The target was holo-[acyl-carrier-protein] synthase from Pseudomonadota.

Target sequence: MIVGTGIDIVEIGRIESSLNRHGARFAEKILAESELEELRLCSERIQNHFIAKRFAAKEAAAKALGSGFSGGITMRQIVVVHIESGKPELKFSGAAAELCAKLNIINSHLSISDERSYAVASVILESK

Starting nanobody, numbered sequentially rather than by an antibody scheme: QVQLVESGGGLVQVGGSLRLSCVVSGSLSDSDVIGWYRQAPGKRREMVADIIGDGLPKYAGSVKGRFTISRDNAKKTSYLQMNNVKPEDTGVYYCRLYSSYFYWGQGTQVTVSS

In silico complex, binder last:
Amino acid sequence: MIVGTGIDIVEIGRIESSLNRHGARFAEKILAESELEELRLCSERIQNHFIAKRFAAKEAAAKALGSGFSGGITMRQIVVVHIESGKPELKFSGAAAELCAKLNIINSHLSISDERSYAVASVILESK
Amino acid sequence: QVQLVESGGGLVQVGGSLRLSCVVSGSLSDSDVIGWYRQAPGKRREMVADIIGDGLPKYAGSVKGRFTISRDNAKKTSYLQMNNVKPEDTGVYYCRLYSSYFYWGQGTQVTVSS
């Protein structure tokens, strides 16, 4: 049973502006430690797209949960990982994981796309 | 599903040249970024070069002027031309695709000997 859907679109230029204004603190607020390690492997021109994709994915996930970033749920608790095939997946921790348990979420589905100026992410959550 | 297959690795003498290839099976668009990375034993994987389809290549400082990255979109292939190789260029070289998904190749060994 589908219990939530979320979509988010992010202008990459706004991610760039936030990084320029706030530096590493901006990325650390969005990205979990594993994602920060991946960011270090990105060239400067890829970093904005990398962060934008994560931002969109985490916003979409929070919308699909119906919570946003309330009740102790943070972006660092909604982690984008990749399986060996390269497919992105979500892992939840902390308050986000607790909400997933309360909603009996058994599967999450994530799709991410980008173009020159925008990143978009879609999340579907299934229970049962 | 996208797969990346590196080839062209092997033994090369200091000051020599070697060309690596990365073939992308599946979808590849002009906006996708192909990168080459390397990992020496006991070291972290590091970026060597990347290229966007119609864009400007970028290089790590340690290889600038010696290595050249290129991309043939018709063949869905990226090349890394390694010239004037040094012992510190020894390692496993990985191709990486930045698209909607992240993909890594399995790597090809380059060994620089004196």
């Amino acid at each position: 049973m589908i219990v939530g859907t979320g979509i988010d679109i992010v202008e990459i230029g706004r991610i760039e502006s936030s990084l320029n204004r706030h530096g590493a603190r901006f990325a650390e607020k969005i990205l979990a430690e594993s994602e920060l390690e991946e960011l270090r492997l990105c060239s400067e021109r890829i970093q904005n797209h990398f962060i934008a994709k994560r931002f969109a994915a985490k916003e979409a996930a929070a919308k699909a949960l119906g919570s946003g970033f309330s009740g102790g749920i943070t972006m660092r608790q909604i982690v984008v990982v990749h399986i060996e095939s390269g497919k992105p997946e979500l892992k939840f921790s902390g308050a986000a994981a607790e909400l997933c348990a309360k909603l009996n979420i058994i599967n999450s589905h994530l799709s991410i796309s980008d173009e020159r100026s925008y990143a978009v992410a879609s999340v579907i959550l299934e229970s049962k | 599903q996208v797969q990346l297959v590196e080839s062209g690795g092997g033994l090369v003498q200091v000051g020599g040249s070697l060309r690596l290839s990365c073939v992308v099976s599946g979808s590849l668009s002009d906006s996708d970024v192909i990168g080459w990375y390397r990992q020496a034993p006991g070291k972290r994987r590091e970026m060597v070069a990347d290229i966007i389809g119609d864009g400007l290549p970028k290089y790590a400082g340690s290889v600038k002027g010696r290595f050249t990255i290129s991309r043939d979109n018709a063949k869905k292939t990226s090349y890394l031309q390694m010239n004037n190789v040094k012992p510190e260029d020894t390692g496993v070289y990985y191709c990486r695709l930045y698209s909607s998904y992240f993909y890594w190749g399995q790597g090809t060994q380059v060994t620089v000997s004196s």

All structures and effects described here were computed, and none was measured in an experiment.

The first mutant changed Ile52 to Ala in the nanobody's CDR2. The starting design could not be placed reliably on the target, so the isoleucine's contacts were unknown. The predicted effect was positive, and this became the current lead. The nanobody now had a credible pose, with Ala52 just grazing target Arg45. Removing bulk may have let CDR2 settle beside that arginine.

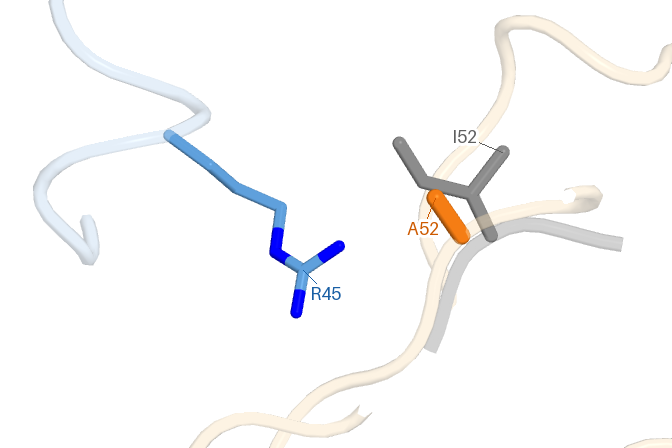
Ile52 to Ala near target Arg45, with the old side chain in gray, the new one in orange and target residues in blue. Each close-up shows one of several predicted models, with close polar atoms joined by dashes; the discussion ignores those that don't recur across predictions.

Next came Val33 to Leu in CDR1, where the valine rested against target Arg45 and Ile46. This was expected to hurt, and it was dropped. The binding mode became uncertain, perhaps because leucine's longer, differently branched side chain fitted the spot poorly.

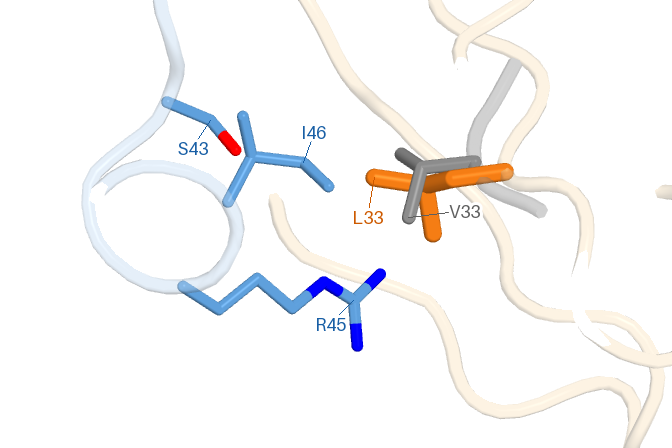
Val33 to Leu beside target Ser43, Arg45 and Ile46.

Asp50 to Glu in CDR2 was paired with Tyr101 to Arg in CDR3. Asp50 had a hydrogen bond to target Ser43 and a salt bridge to target Arg45, while Tyr101 lay against target Gly86, Lys87 and Pro88. The predicted effect was neutral, so the current lead stayed. Glu50 kept both polar interactions, and Arg101 met target His82 and Gly86 and formed a salt bridge with target Glu84. The pose shifted, adding CDR3 contacts but breaking those of framework Tyr37 and Arg44 with target Leu41 and Glu37, respectively. These changes may have cancelled out.

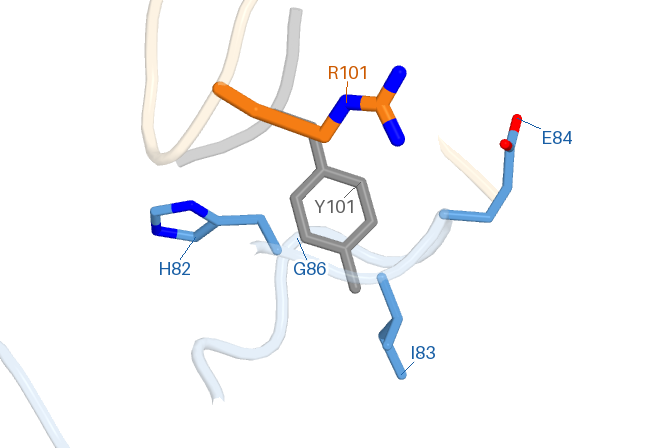
Tyr101 to Arg near target His82, Ile83, Glu84 and Gly86, with the old binder laid onto the new pose.

Another mutant combined Asp50 to Tyr with Tyr98 to Val in CDR3. Asp50 held target Ser43 and Arg45, and Tyr98 touched target Ile46 and hydrogen-bonded to the backbone of target Leu41. The pair gave a large predicted loss and was discarded. No reliable pose remained. Losing the acid, losing the ring at 98, or both could have been responsible.

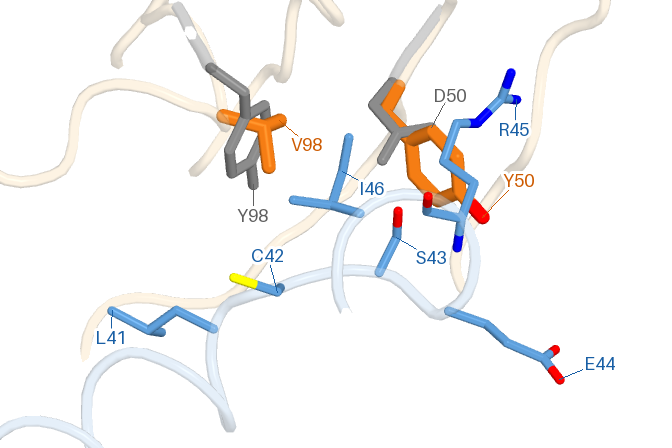
Tyr98 to Val and Asp50 to Tyr along target Leu41 through Ile46, laid onto the earlier design's pose.

Asp30 to Pro replaced a CDR1 residue that had no consistent contact with the target. Essentially no change was predicted, and it was not kept. Proline made no lasting contact either, so the position probably mattered little to the interface.

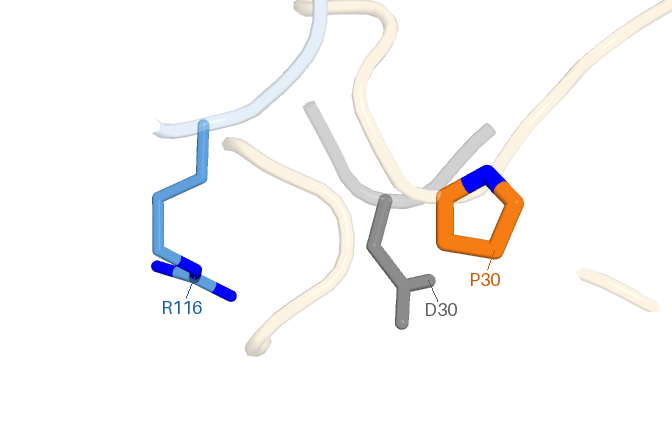
Asp30 to Pro, shown with target Arg116.

Val33 to Thr altered the side chain lying against target Arg45 and Ile46. The result was a predicted loss, leaving the current lead in place. The complex could no longer be modelled with confidence. Threonine has valine's shape but trades a methyl for a hydroxyl, which may have weakened a nonpolar contact this particular design relied on.

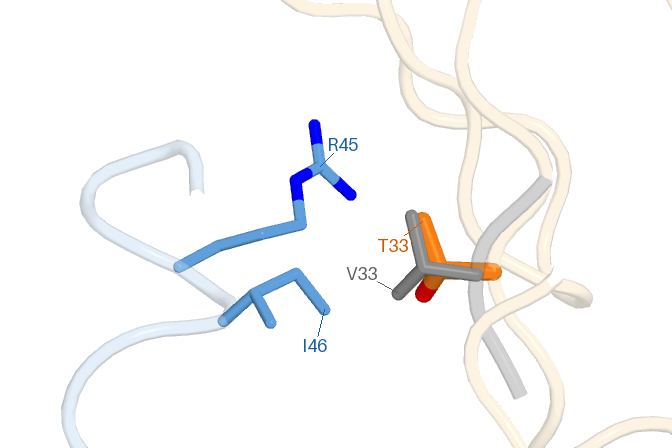
Val33 to Thr beside target Arg45 and Ile46.

Asp50 to Asn was then tried with Ser99 to Tyr in CDR3. Asp50 was the partner of target Ser43 and Arg45, and the backbone of Ser99 hydrogen-bonded to target Lys53. The predicted effect was strongly negative, and neither replacement was kept. The pose became undefined. Asparagine cannot form a salt bridge, and tyrosine might have crowded the loop, but the two effects could not be separated.

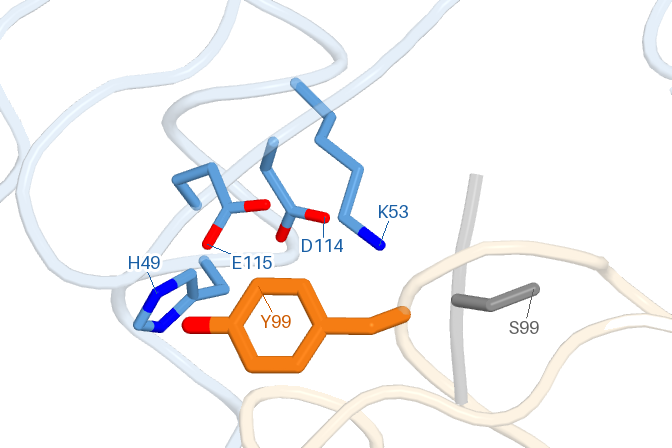
Ser99 to Tyr near target His49, Lys53, Asp114 and Glu115, laid onto the earlier design's pose.

In CDR3, Ser100 to Thr changed a residue that hydrogen-bonded to the backbone of target Ile112. It was expected neither to help nor to hurt, and serine stayed. Thr100 only brushed Ile112, while the nanobody's Tyr103 picked up target Ser85, possibly offsetting the lost bond.

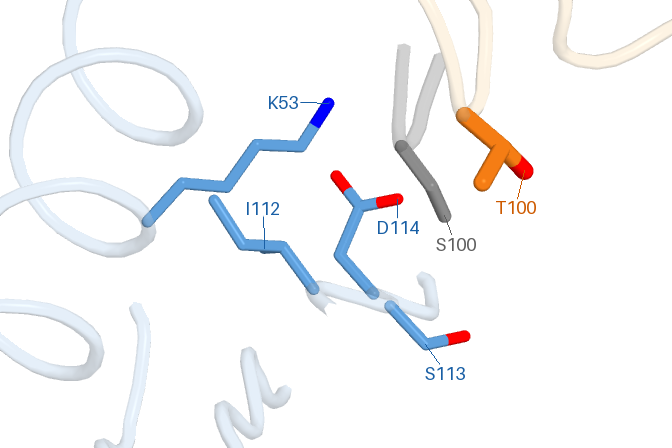
Ser100 to Thr near target Lys53, Ile112, Ser113 and Asp114.

Tyr101 to Arg was next tested alone, replacing the ring that lay along target Gly86, Lys87 and Pro88. The predicted effect was negative, so it was set aside. No dependable pose emerged. A positive charge near target Lys87 may have been unfavorable, and the earlier neutral result suggested that Glu50 had somehow compensated.

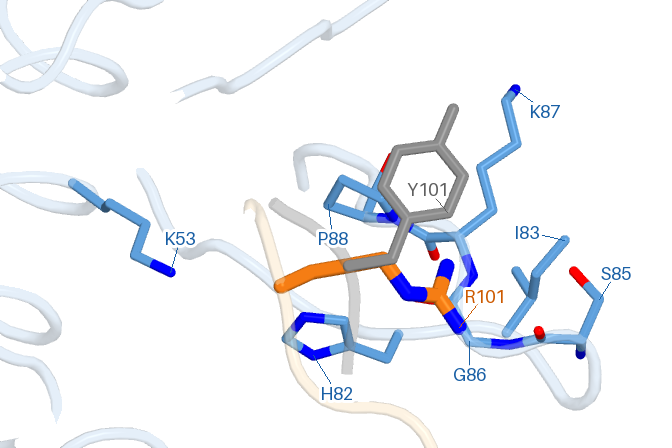
Tyr101 to Arg near target Lys53, His82 and Gly86 through Pro88, laid onto the earlier design's pose.

Ile51 to Met changed a CDR2 residue with only a glancing contact to target Arg45. This was expected to hurt and was not carried forward. The nanobody's placement became uncertain, which so light a contact did not explain. The isoleucine may have supported the loop from within.

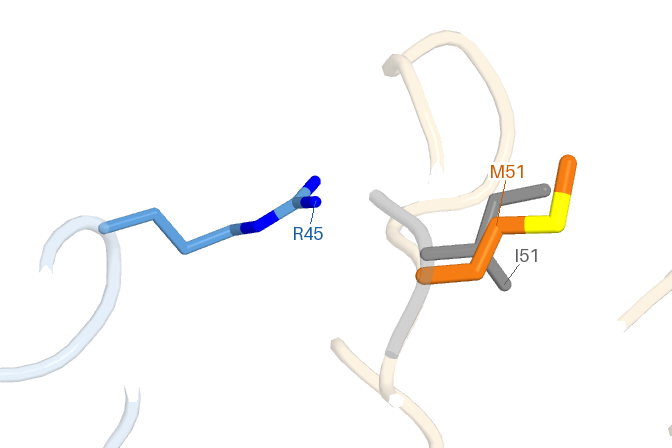
Ile51 to Met, shown with target Arg45.

Ser100 to Trp revisited the residue bonded to the backbone of target Ile112. A predicted loss followed, and the current lead stood. There was no trustworthy pose. Since threonine had been tolerated without that hydrogen bond, tryptophan's bulk against the target strand was the likelier problem.

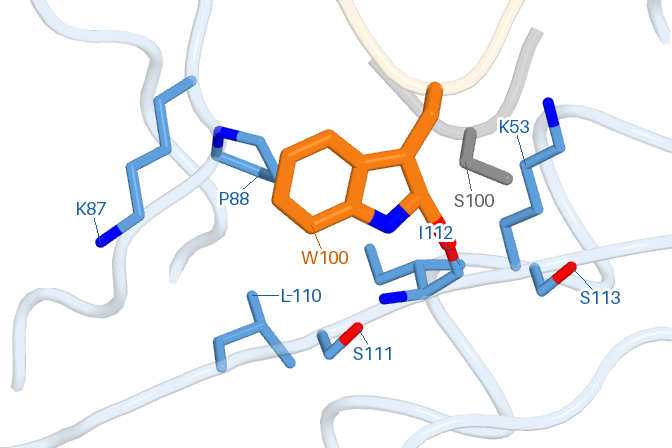
Ser100 to Trp near target Lys53, Lys87, Pro88 and Leu110 through Ser113.

Lys58 to Tyr in CDR2 came together with Tyr101 to Gly. Lys58 had just reached target Arg45, and Tyr101 covered target Gly86 through Pro88. The prediction was about level, and neither was adopted. Gly101 retained only faint contacts, and Val33 lost target Arg45. However, Tyr58 and framework Met47 gained target Ser43, and Tyr103 gained target Ser85. The ring at 101 thus seemed dispensable, at least with these other contacts present.

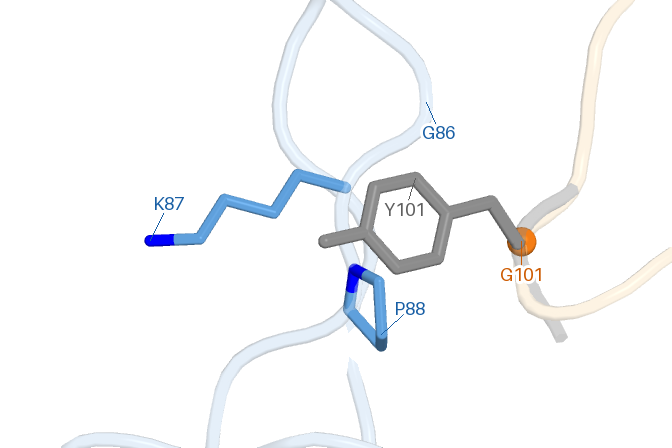
Tyr101 to Gly beside target Gly86, Lys87 and Pro88.

Phe102 to Asp replaced a CDR3 ring that touched target Glu38, Phe50, Arg54 and His82, at a position that also shared a backbone hydrogen bond with target Gly86. It was expected to help, and the mutant became the current lead. Asp102 gave up those contacts and sat near the like charge of target Glu38, so its own interactions did not explain the gain. Elsewhere, the nanobody's Tyr98 reached target Phe50, and its Arg96 hydrogen-bonded to the backbone of target Leu41. Removing the ring may have let CDR3 seat better.

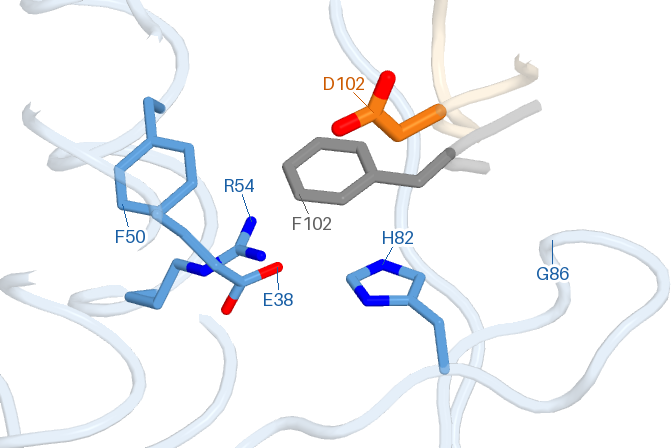
Phe102 to Asp near target Glu38, Phe50, Arg54, His82 and Gly86.

Val33 to Thr was repeated on this background, where valine still contacted target Arg45 and Ile46. This time the predicted effect was negligible, and valine was retained. Thr33 kept both contacts, and framework Trp104 gained target Leu41. With CDR3 seated differently, the interface may have been better able to absorb the added polarity.

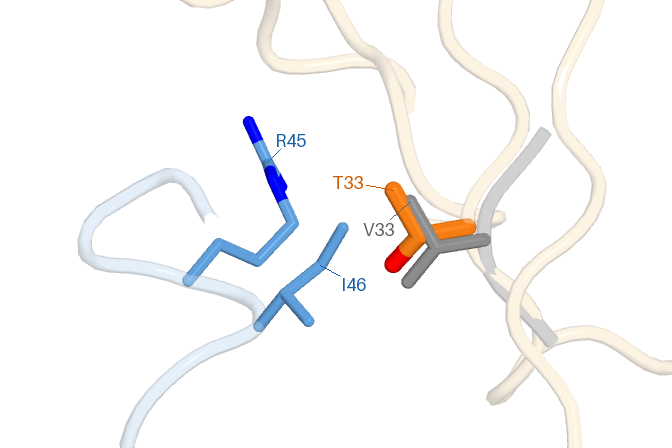
Val33 to Thr in the Asp102 design, beside target Arg45 and Ile46.

Ser31 to Asp in CDR1 was combined with Tyr98 to Phe. Ser31 had skimmed target Glu115, and Tyr98 lay against target Ile46, Phe50 and Lys53. Together they gave a predicted gain, and both entered the current lead. Asp31 formed a salt bridge with target Arg116, despite being near the negative Glu115. Phe98 kept the tyrosine's contacts and added target His49. Ser100 gained hydrogen bonds to target Lys53 and Asp114, while Ala52 lost touch with target Arg45. The new charge pair and a less polar ring against the helix were both plausible causes, but neither was tested alone.

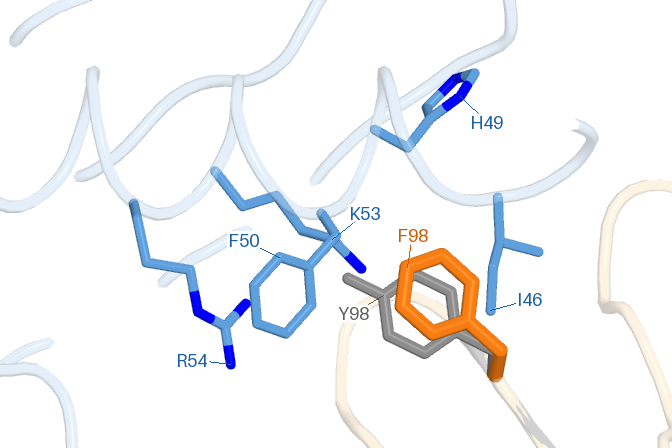
Tyr98 to Phe among target Ile46, His49, Phe50, Lys53 and Arg54.

Ser99 to Val changed the residue whose backbone bonded to target Lys53. It was expected to hurt badly and was rejected. Val99 kept that bond, but Phe98 lost target His49, and Ser100 lost its bonds to target Lys53 and the backbone of target Asp114. The larger, branched side chain probably distorted the loop and displaced its neighbors.

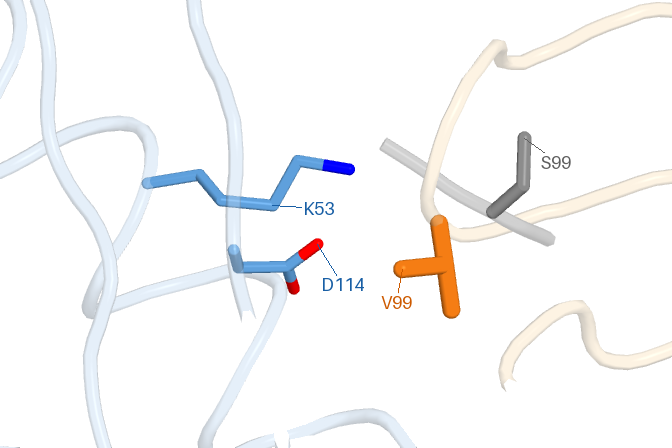
Ser99 to Val near target Lys53 and Asp114.

Val33 to Ser again altered the contact with target Arg45 and Ile46. The predicted loss was large, and the current lead was unchanged. Ser33 touched only Ile46, and new contacts from Ala52 to target Arg45 and from Asp102 to target His82 did not make up for it. Taken with leucine and threonine, this suggested that the site needed valine's size and branching, with nonpolar character preferred.

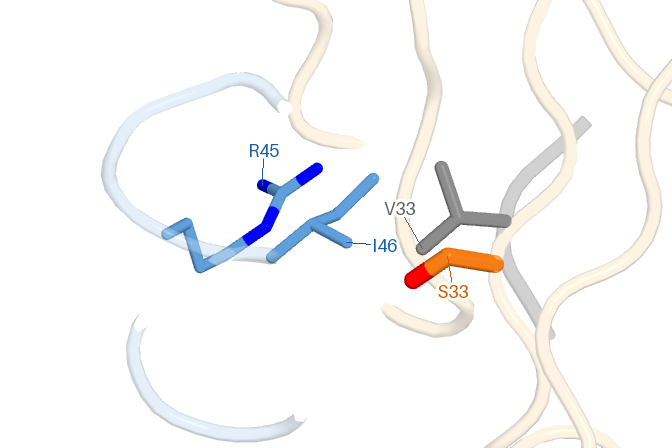
Val33 to Ser beside target Arg45 and Ile46.

The best design carried Ser31 to Asp, Ile52 to Ala, Tyr98 to Phe and Phe102 to Asp. It showed a large predicted gain over the start, although its modelled interface was only moderately confident.

Final sequence: QVQLVESGGGLVQVGGSLRLSCVVSGSLSDDDVIGWYRQAPGKRREMVADIAGDGLPKYAGSVKGRFTISRDNAKKTSYLQMNNVKPEDTGVYYCRLFSSYDYWGQGTQVTVSS

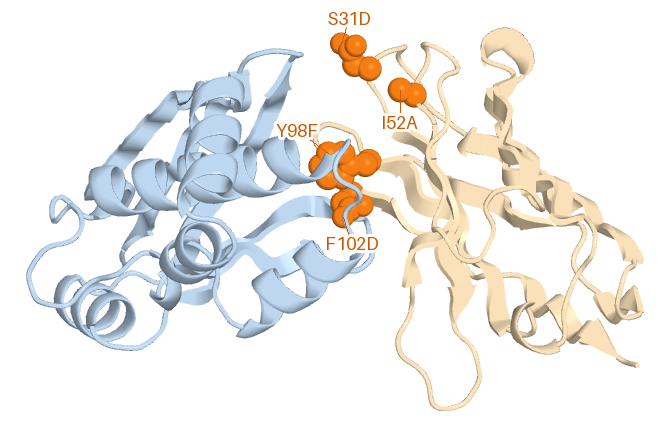
The final complex, with the target in pale blue, the binder in pale orange and side chains that differ from the start as orange spheres.

Around target Ser43, Arg45 and Ile46, the predictions favored a compact, branched valine at nanobody position 33, a small residue at 52 and the original isoleucine at 51. An acid at 50 also appeared useful, although it was only ever removed alongside another replacement. In CDR3 they favored an aromatic ring at 98 against the target helix spanning Ile46 to Lys53, followed by small polar residues at 99 and 100 bonding to target Lys53 and Asp114. Aspartate was preferred to phenylalanine at 102. Asp31 paired with target Arg116, though its benefit was not separated from that of Phe98. The nanobody's Tyr37, Arg96 and Trp104 held target Leu41, and its Arg44 paired with target Glu37, but these positions were never varied.

The predictions argued against leucine or serine at 33, methionine at 51, larger side chains at 99, a bulky one at 100, and arginine at 101 on its own. Overall, they favored a close fit of mostly small side chains around one well-placed ring, with acids facing the target's arginines.